User: The target is the type II toxin-antitoxin system death-on-curing family toxin from Komagataeibacter.

Target sequence: MNEPEFLEVDAVLFLHDCALREYGGAQGIKSADLLHSALDRPLNRYHYADPVPVDLFDIAAAYAFGIAGNHPFNDANKRTGWACCVLFLKANGQNVAITAPDVVERMVALVERKIDETEFAIWLRKHQLP

Starting antibody Fv: VH: EVQLVQSGAEVKKPGSSVKVSCKASGGTFSLSTISWVRQAPGQGLEWMGGIGRLFDFINYAQKFQGRVTITADESTSTAYMELSSLRSEDTAVYYCARSSAASIFGLDSWGQGTLVTVSS VL: NFMLTQPHSVSESPGKTVTISCTRSSGSIGIILVYWYQQRPGSAPTTVIYRENRRHSGVPDRFSGSIDSSSNSASLTISGLKTEDEADYYCQSFLARSFDLVFGGGTKLTVL

The predicted pose of the binder on its target:
């Protein structure tokens, strides 16, 4: 695949602020190191895809898991992780349609390791819009 | 590569309005944020405001609030900046600049600039 | 709101290294990106740095950016100075909460 457009930390911070404004919670970055590590995960997913190929949905799942799992923010980590997942897809020409209750359920399952990133990516693919 | 082409130079009288256009090509306009930045002769860069297509927002710098209107036309991939109640100190080069959805705040492409001269 | 302060001018000889500072007046510069733009006389700005130390496409390796949290500042470093580097340089940061872009006052680089 061609190299996708990866999110800059600016966009992640913007989405985190949006999540706090919409749903409430404490502001601030809990750990800059955990934030950088979370944003490295999708880059590593792309760069170390050999021999198993990776697509946009695999990389998007890495954003969701990396941010929600690493908890780089004081609050809104799951919502921010999901927002970054969706923004990455949109920036690269893909859209998904999923209800809010389904998103919450899947994000919790992902963070609790009841499903892995591959299963999360399959679920994203099933909900892609044309 | 996103390219931004602006409308031509304008000469305006005090008290009038000017509307500068910025046509984008080579990218997806619906995923872009377009900022307007001006530069008076011998001065630095001054952000005026911006319009984000993906997140459907418009924001203006406080200095220009009430005089500036920024709009976009998706069908032509064109952003517009209108500055009203022009004064001689509004003489400047007006730039549009673009940010991708992935960056939002970093300007990665700049228009060529539009000179607006306000004189009697 | 905050201001970004840059030295008005800097100069250095060809082949040498120059550093242009950009100091944030309030709030932590932290991990927030600082962008750098180059503007040659009579030209539109072009983007040089879009992350703390990442270069825009086509920008030579001798351009680098850094953040110093202790002084709440960012720096643009240009090594191996060339006469073509003579330009005005602007730093830029942002307020994520309101989508406000903030530019520094600019620094005129003279290559003697």
């Amino acid at each position: 695949m061609n190299e996708p457009e990866f999110l800059e930390v600016d966009a992640v911070l913007f989405l985190h602020d949006c999540a706090l404004r919409e749903y409430g919670g404490a502001q601030g970055i809990k750990s800059a190191d955990l934030l950088h590590s979370a944003l490295d995960r999708p880059l590593n997913r792309y760069h170390y895809a050999d021999p198993v190929p990776v697509d946009l949905f695999d990389i998007a799942a890495a954003y969701a898991f990396g941010i929600a799992g690493n908890h780089p923010f004081n609050d809104a980590n799951k919502r921010t992780g999901w927002a970054c997942c969706v923004l990455f897809l949109k920036a690269n020409g893909q859209n998904v349609a999923i209800t809010a209750p389904d998103v919450v359920e899947r994000m919790v399952a992902l963070v609790e390791r009841k499903i892995d990133e591959t299963e999360f990516a399959i679920w994203l693919r099933k909900h892609q819009l044309p | 590569e996103v390219q931004l082409v602006q409308s031509g130079a304008e000469v305006k009288k005090p008290g009038s309005s000017v509307k500068v256009s910025c046509k984008a090509s080579g990218g997806t306009f619906s995923l872009s944020t377009i900022s307007w930045v001006r530069q008076a002769p011998g001065q630095g860069l001054e952000w005026m405001g911006g319009i984000g297509r993906l997140f459907d927002f418009i924001n203006y710098a406080q200095k220009f609030q009430g005089r500036v209107t920024i709009t976009a036309d998706e069908s032509t991939s064109t952003a517009y900046m209108e500055l009203s109640s022009l004064r001689s100190e509004d003489t400047a080069v007006y730039y549009c600049a673009r940010s991708s959805a992935a960056s939002i705040f970093g300007l990665d492409s700049w228009g060529q600039g539009t000179l607006v001269t306000v004189s009697s | 709101n905050f201001m970004l302060t840059q030295p008005h001018s800097v100069s250095e000889s060809p082949g040498k290294t120059v550093t242009i500072s950009c100091t944030r007046s309030s709030g932590s510069i932290g991990i927030i990106l600082v962008y750098w733009y180059q503007q040659r006389p009579g030209s539109a700005p072009t983007t040089v740095i879009y992350r703390e130390n990442r270069r825009h496409s086509g920008v030579p390796d001798r351009f680098s950016g850094s953040i110093d949290s202790s002084s709440n500042s960012a720096s643009l470093t240009i090594s191996g100075l060339k006469t073509e580097d003579e330009a005005d340089y602007y730093c830029q940061s942002f307020l994520a909460r309101s989508f406000d872009l903030v530019f520094g006052g600019g620094t005129k680089l003279t290559v003697l």

All structures and outcomes here come from predictions, not from measurements.

The first step makes H:Phe55→Trp, H:Phe57→Ile and H:Ser103→Arg (H: and L: mark the heavy and light chains, target residues have no prefix, and each chain is numbered sequentially). What happens?

Advisor: The prediction is about level, so the starting Fv remains the working design. In CDR-H2, H:Phe55 rests against Phe14, Leu15 and Leu87, whereas tryptophan reaches only Phe14. H:Ile57 packs against Phe14, which the old ring only grazed. In CDR-H3, H:Arg103 adds a salt bridge to Glu5 and leans on Glu8. The gains and losses may cancel.

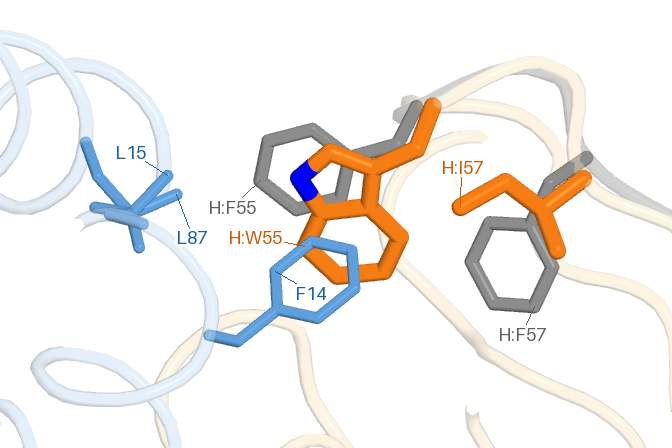
H:Phe55→Trp and H:Phe57→Ile are shown with old side chains in gray, new ones in orange, and the target's Phe14, Leu15 and Leu87 in blue. Dashes in these pictures mark polar contacts in a single prediction; the text follows the consensus of the predictions, so the two can differ.

User: What about H:Leu31→Phe, H:Phe55→Gln and H:Ile104→Phe?

Advisor: This variant comes out far behind in the prediction and is dropped. Beforehand, H:Leu31 meets Lys90, H:Phe55 covers its hydrophobic patch, and H:Ile104 sits on Ala11 and Phe14. The variant cannot be placed reliably, so its contacts are unknown. Polar glutamine may suit the patch poorly, or the new rings may crowd it, but no single mutation can be blamed.

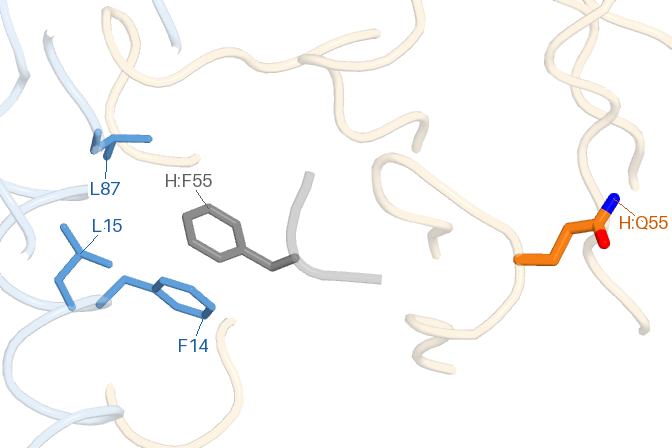
H:Phe55→Gln is shown near Phe14, Leu15 and Leu87, with the variant superimposed on the earlier pose.

User: How do L:Gly30→Ile and L:Leu33→Ile fare in CDR-L1?

Advisor: The modelled interface improves, and both mutations enter the working design. L:Gly30 has no stable contact, while isoleucine supplies a hydrophobic side chain that reaches Ile29 and Ala32. L:Ile33 keeps leucine's contact with Val9 but not with Asp10. Elsewhere, L:Ile31 picks up Ala32, and H:Gly106 gains a backbone hydrogen bond to Asp10. The added packing is a plausible cause, though neither mutation is tested alone.

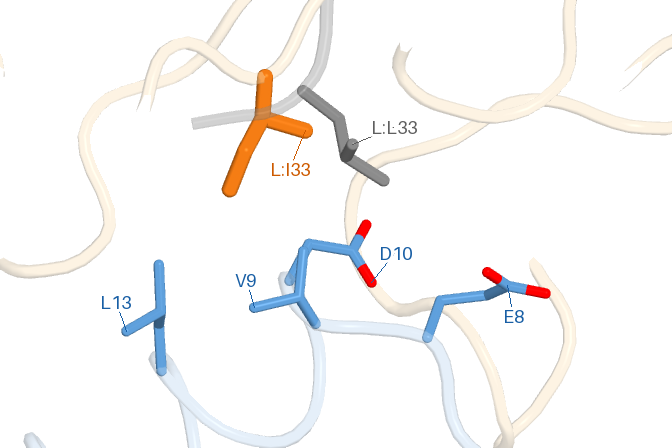
L:Leu33→Ile appears beside Glu8, Val9, Asp10 and Leu13.

User: What does L:Ile31→Trp do in the same loop?

Advisor: It is expected to hurt badly, so isoleucine stays. L:Ile31 touches Ile29, Ala32 and Leu35. Tryptophan loses Leu35, and neighbouring L:Ile30 comes away from Ile29 and Ala32. A new contact between L:Phe99 and Asp17 does not make up for this. The bulky indole probably keeps the loop from settling against the target.

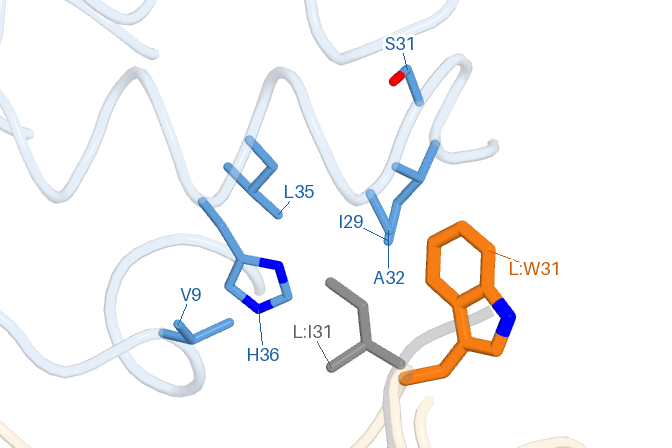
L:Ile31→Trp is drawn with target residues including Ile29, Ala32, Leu35 and His36.

User: And H:Ser103→Asn, L:Ile31→Val and L:Glu52→Tyr together?

Advisor: The modelled interface deteriorates sharply, and none is kept. H:Asn103 stays against Glu8 but lacks the hydrogen bond that serine now makes to Asp10. L:Val31 holds only Ile29, giving up Ala32 and Leu35, while L:Ile30 loses Ile29. L:Glu52 only skims His36, and tyrosine finds no lasting partner. Valine may be too short for this patch, although its effect cannot be separated from the others.

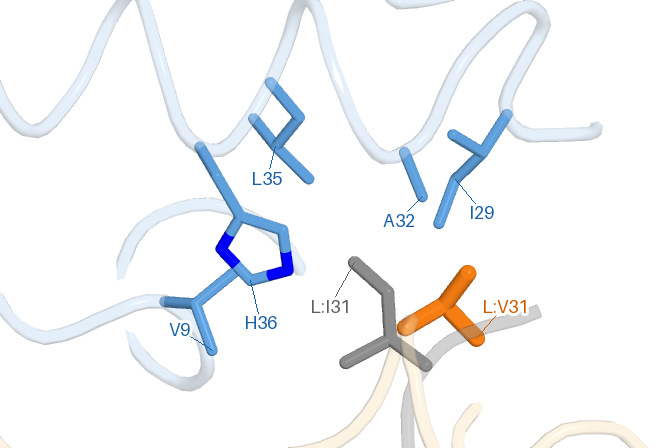
L:Ile31→Val is shown among Val9, Ile29, Ala32, Leu35 and His36.

User: What follows from L:Arg97→Glu in CDR-L3?

Advisor: The variant is expected to be a weaker binder and is set aside. Arginine lies against Asp17, with a backbone hydrogen bond to Arg21 and a hydrogen bond to Gln27. Glutamate makes no steady contact. Some contacts appear elsewhere, but H:Ser103 loses its bond to Asp10 and L:Ile30 loses its packing. A negative charge near Asp17 may be repelled.

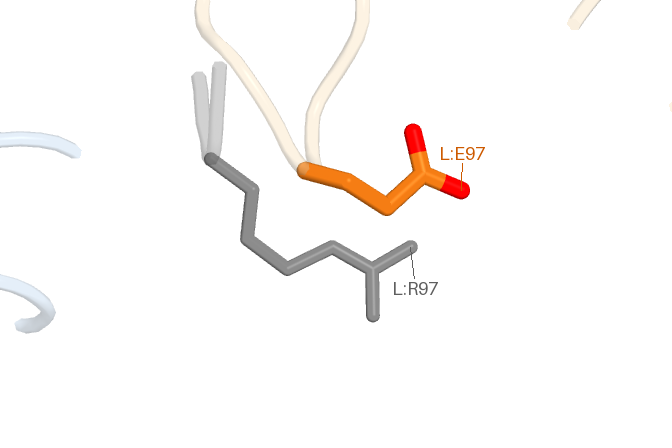
L:Arg97→Glu is shown with the old binder superimposed on the new pose and no target residue near enough to draw.

User: How does the step with H:Leu31→Val and H:Ala102→Trp turn out?

Advisor: It falls far behind in the prediction, leaving the working design unchanged. H:Leu31 only brushes Lys90 and Ala91, but H:Ala102 nestles against Glu5 and Leu7, and its backbone hydrogen-bonds to that of Glu8. No trustworthy pose emerges for the variant. Backbone pairing needs a close approach, which tryptophan could obstruct, though valine may also contribute.

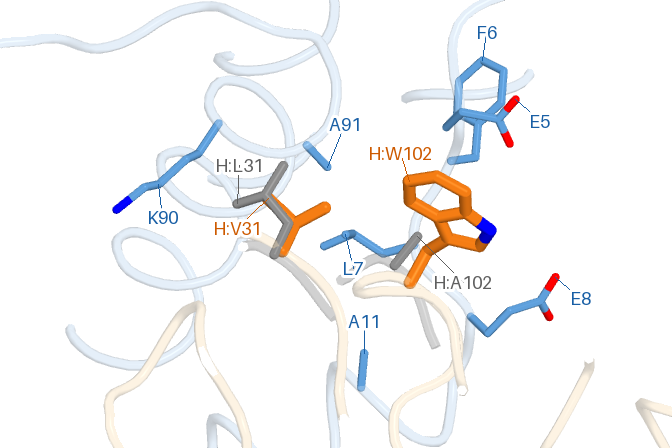
H:Ala102→Trp and H:Leu31→Val appear with target residues including Glu5, Leu7, Glu8, Lys90 and Ala91.

User: What about H:Phe105→Ile in CDR-H3?

Advisor: This mutation is expected to hurt, so phenylalanine remains. H:Phe105 packs against Asp10 and Phe14 and makes a backbone hydrogen bond to Asp10. Isoleucine retains only the Asp10 packing, and the backbone bond from H:Gly106 to Asp10 also goes. The contact between aromatic rings likely helps hold the loop where its backbone can reach the aspartate.

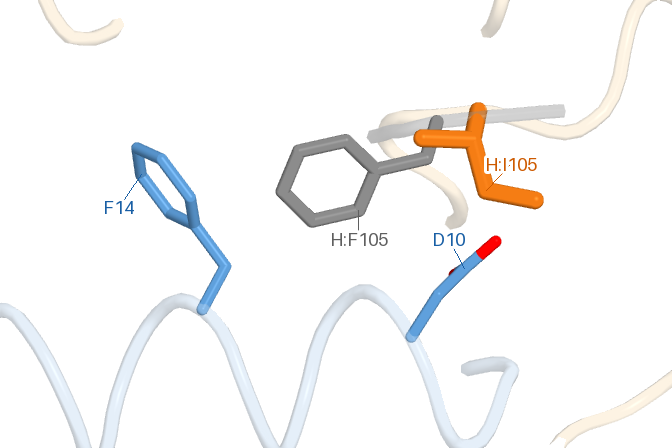
H:Phe105→Ile is drawn next to Asp10 and Phe14.

User: What happens with H:Leu54→Asp and L:Arg51→Leu?

Advisor: The result is expected to be a much weaker binder, and both are discarded. H:Leu54 lightly touches Leu87 and Lys90, while L:Arg51 in CDR-L2 lies against Glu8 and forms a salt bridge with it. The variant's placement is too uncertain to read contacts from. Leucine cannot form that bridge, which is a likely cost, but the new aspartate may matter too.

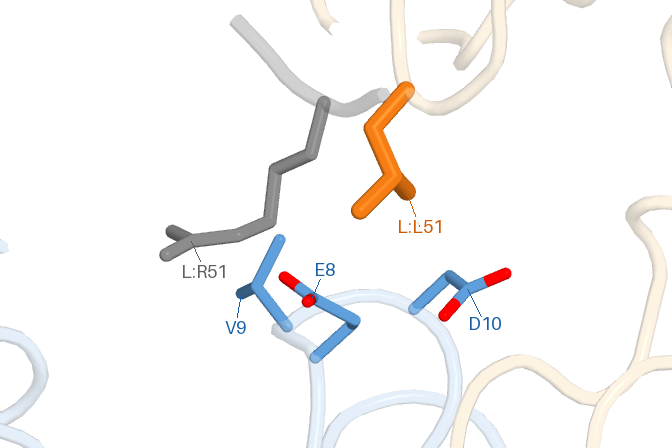
L:Arg51→Leu is shown with Glu8, Val9 and Asp10.

User: And H:Ser32→Tyr, H:Ala101→Val and H:Ser103→Asn?

Advisor: Together they come out behind in the prediction and are not adopted. Neither H:Ser32 nor the tyrosine engages the target steadily. H:Val101 turns alanine's faint touch on Leu87 into real packing, while H:Asn103 keeps Glu8 but lacks serine's bond to Asp10. H:Gly106 also loses Asp10, and L:Ile30 leaves Ile29 and Ala32. These losses may outweigh the gain, but which mutation causes them is unclear.

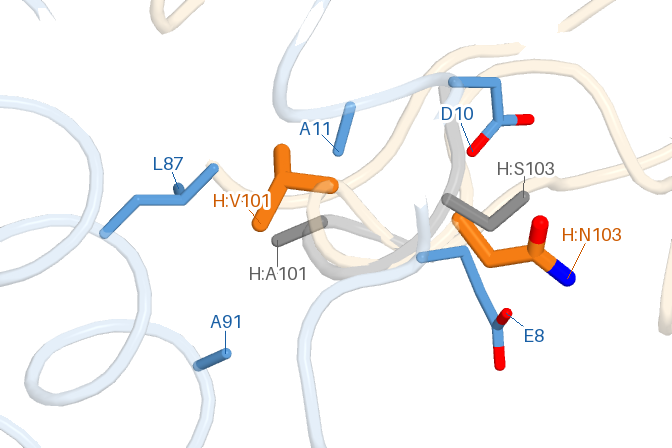
H:Ser103→Asn and H:Ala101→Val appear with Glu8, Asp10, Ala11, Leu87 and Ala91.

User: What does L:Arg97→Ser do?

Advisor: The prediction hardly moves, and the working design keeps arginine. Serine gives up the contacts with Asp17, Arg21 and Gln27, and H:Ser103 and L:Ile30 lose contacts as they do with glutamate. Meanwhile, L:Phe94 gains Leu13, and L:Phe99 gains Leu13 and Asp17, perhaps compensating. Arginine therefore looks dispensable, which suggests that glutamate's penalty comes from its charge.

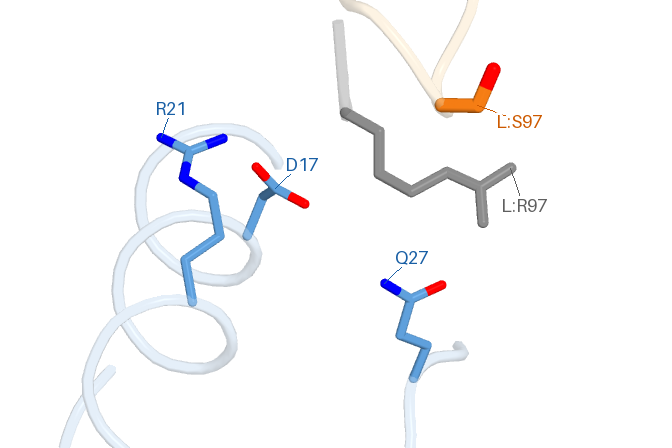
L:Arg97→Ser is drawn with Asp17, Arg21 and Gln27.

User: How does H:Ala101→Leu fare?

Advisor: The modelled interface deteriorates greatly, so the mutation is dropped. Alanine only grazes Ala11, Leu87 and Ala91, whereas leucine presses against Leu87, Lys90 and Ala91. Yet H:Ser103 loses its bond to Asp10, L:Ile30 loses Ile29, and L:Ile31 loses Leu35. The longer side chain may gain its local packing by shifting the rest of the Fv out of position.

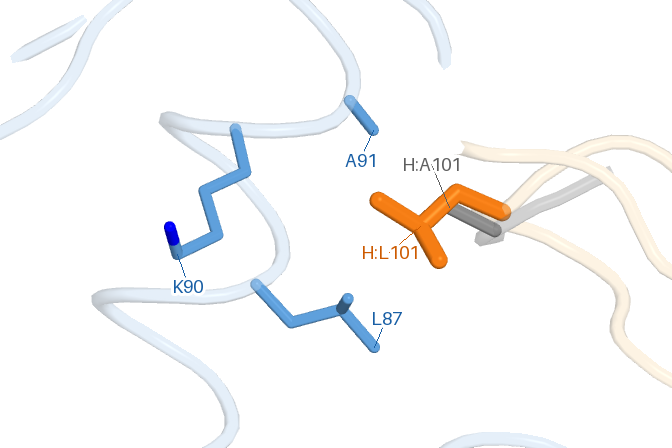
H:Ala101→Leu is shown beside Leu87, Lys90 and Ala91.

User: What about H:Ala102→Thr?

Advisor: It comes out far ahead in the prediction and joins the working design. Threonine preserves the backbone pairing with Glu8 and packs against Phe6 and Leu7, where alanine meets Glu5 and Leu7. H:Leu31 gains Ala91, while H:Ile104 loses Ala11 and L:Tyr50 loses Glu8. A small, beta-branched residue favors an extended backbone and may steady the pairing, but the contacts alone do not explain so large a gain.

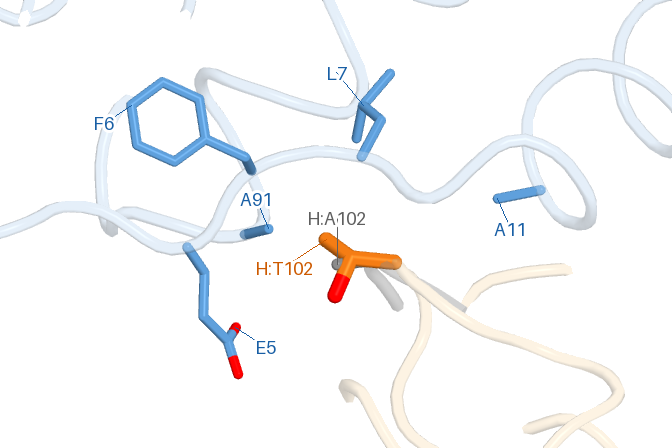
H:Ala102→Thr appears among Glu5, Phe6, Leu7, Ala11 and Ala91.

User: What comes of L:Ile31→Tyr with L:Arg97→His?

Advisor: The pair is expected to hurt and is not carried forward. Tyrosine keeps Ile29 but loses Ala32 and Leu35, and L:Ile30 slips off Ile29. Histidine retains the backbone bond to Arg21 without the Asp17 and Gln27 contacts. Since serine is tolerated in place of L:Arg97 and tryptophan fares badly in place of L:Ile31, tyrosine is the likelier cause, though this step does not isolate it.

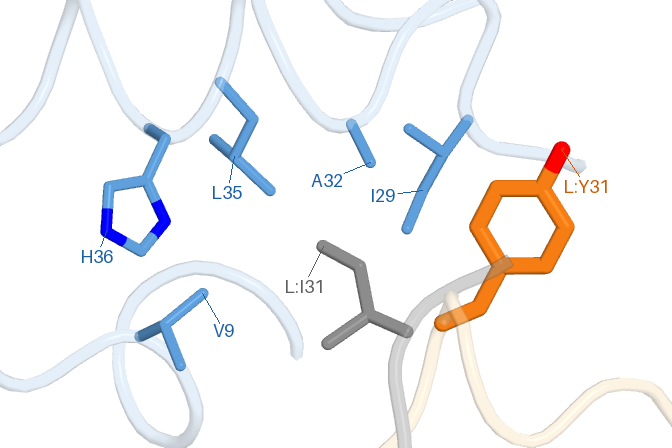
L:Ile31→Tyr is drawn with Val9, Ile29, Ala32, Leu35 and His36.

User: And H:Ala101→Val, H:Ser103→Asn and L:Ser98→Asp?

Advisor: This variant is expected to be a stronger binder and becomes the working design. L:Asp98 forms a salt bridge with Arg21, which serine scarcely reaches. H:Val101 packs against Leu87, and H:Asn103 here keeps both the Glu8 contact and the hydrogen bond to Asp10. H:Thr102 loses Phe6, and L:Ile31 loses Leu35. The same valine and asparagine come out behind alongside H:Tyr32, so the difference could reflect the salt bridge, the presence of H:Thr102 or the absence of that tyrosine.

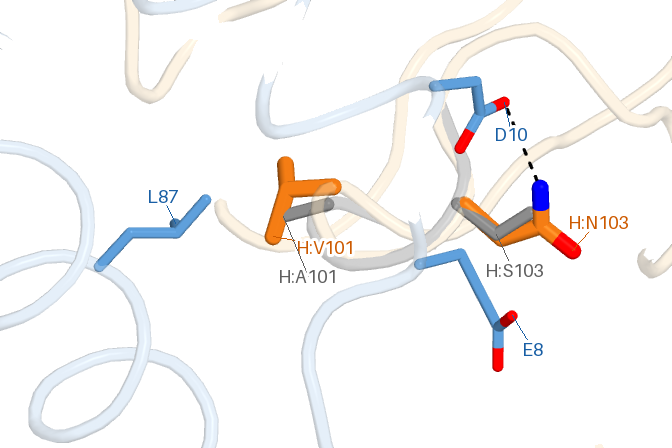
H:Ser103→Asn and H:Ala101→Val are shown with Glu8, Asp10 and Leu87.

User: Which design is best overall, and what does this target want from a binder?

Advisor: The best is that last working design, far ahead of the start in the prediction and with a confidently modelled interface. It carries H:Ala101→Val, H:Ala102→Thr, H:Ser103→Asn, L:Gly30→Ile, L:Leu33→Ile and L:Ser98→Asp.

Final Fv: VH: EVQLVQSGAEVKKPGSSVKVSCKASGGTFSLSTISWVRQAPGQGLEWMGGIGRLFDFINYAQKFQGRVTITADESTSTAYMELSSLRSEDTAVYYCARSSVTNIFGLDSWGQGTLVTVSS VL: NFMLTQPHSVSESPGKTVTISCTRSSGSIIIIIVYWYQQRPGSAPTTVIYRENRRHSGVPDRFSGSIDSSSNSASLTISGLKTEDEADYYCQSFLARDFDLVFGGGTKLTVL

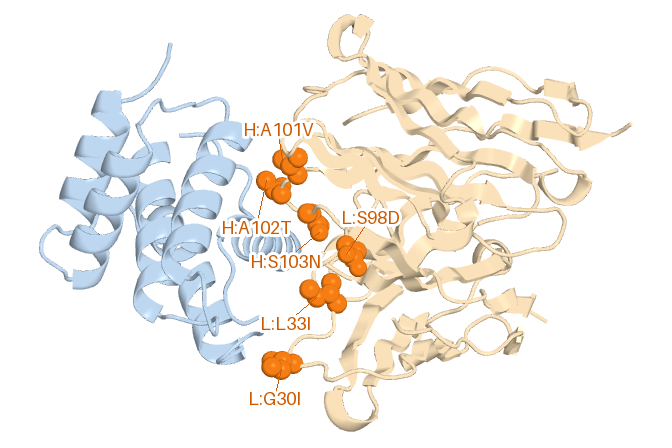
The whole final complex is shown with the target in pale blue, the binder in pale orange and side chains that differ from the start as orange spheres.

The predictions favor a CDR-H3 that fits closely along the stretch from Glu5 to Asp10. H:Thr102, the clearest single gain, pairs with the Glu8 backbone and, like H:Ser100, hydrogen-bonds to Glu5 in the final model. Beside it, compact H:Val101 meets Leu87. The acidic residues call for polar partners: L:Arg51 bridges to Glu8, while Asp10 takes hydrogen bonds from H:Asn103, L:Tyr35 and the backbones of H:Ile104 and H:Phe105.

Around this core, the predictions favor the aromatic H:Phe55 and H:Phe105 against Phe14, and the medium-sized aliphatic L:Ile30 and L:Ile31 against Ile29 and Ala32. Acidic L:Asp98 appears to suit Arg21, though it is never tested alone.

They disfavor leucine at H:101, isoleucine at H:105, tryptophan at L:31 and glutamate at L:97, where serine is tolerated. On the weaker evidence of combined mutations, they also argue against tryptophan at H:102, glutamine at H:55, valine or tyrosine at L:31, and removing the salt bridge to Glu8.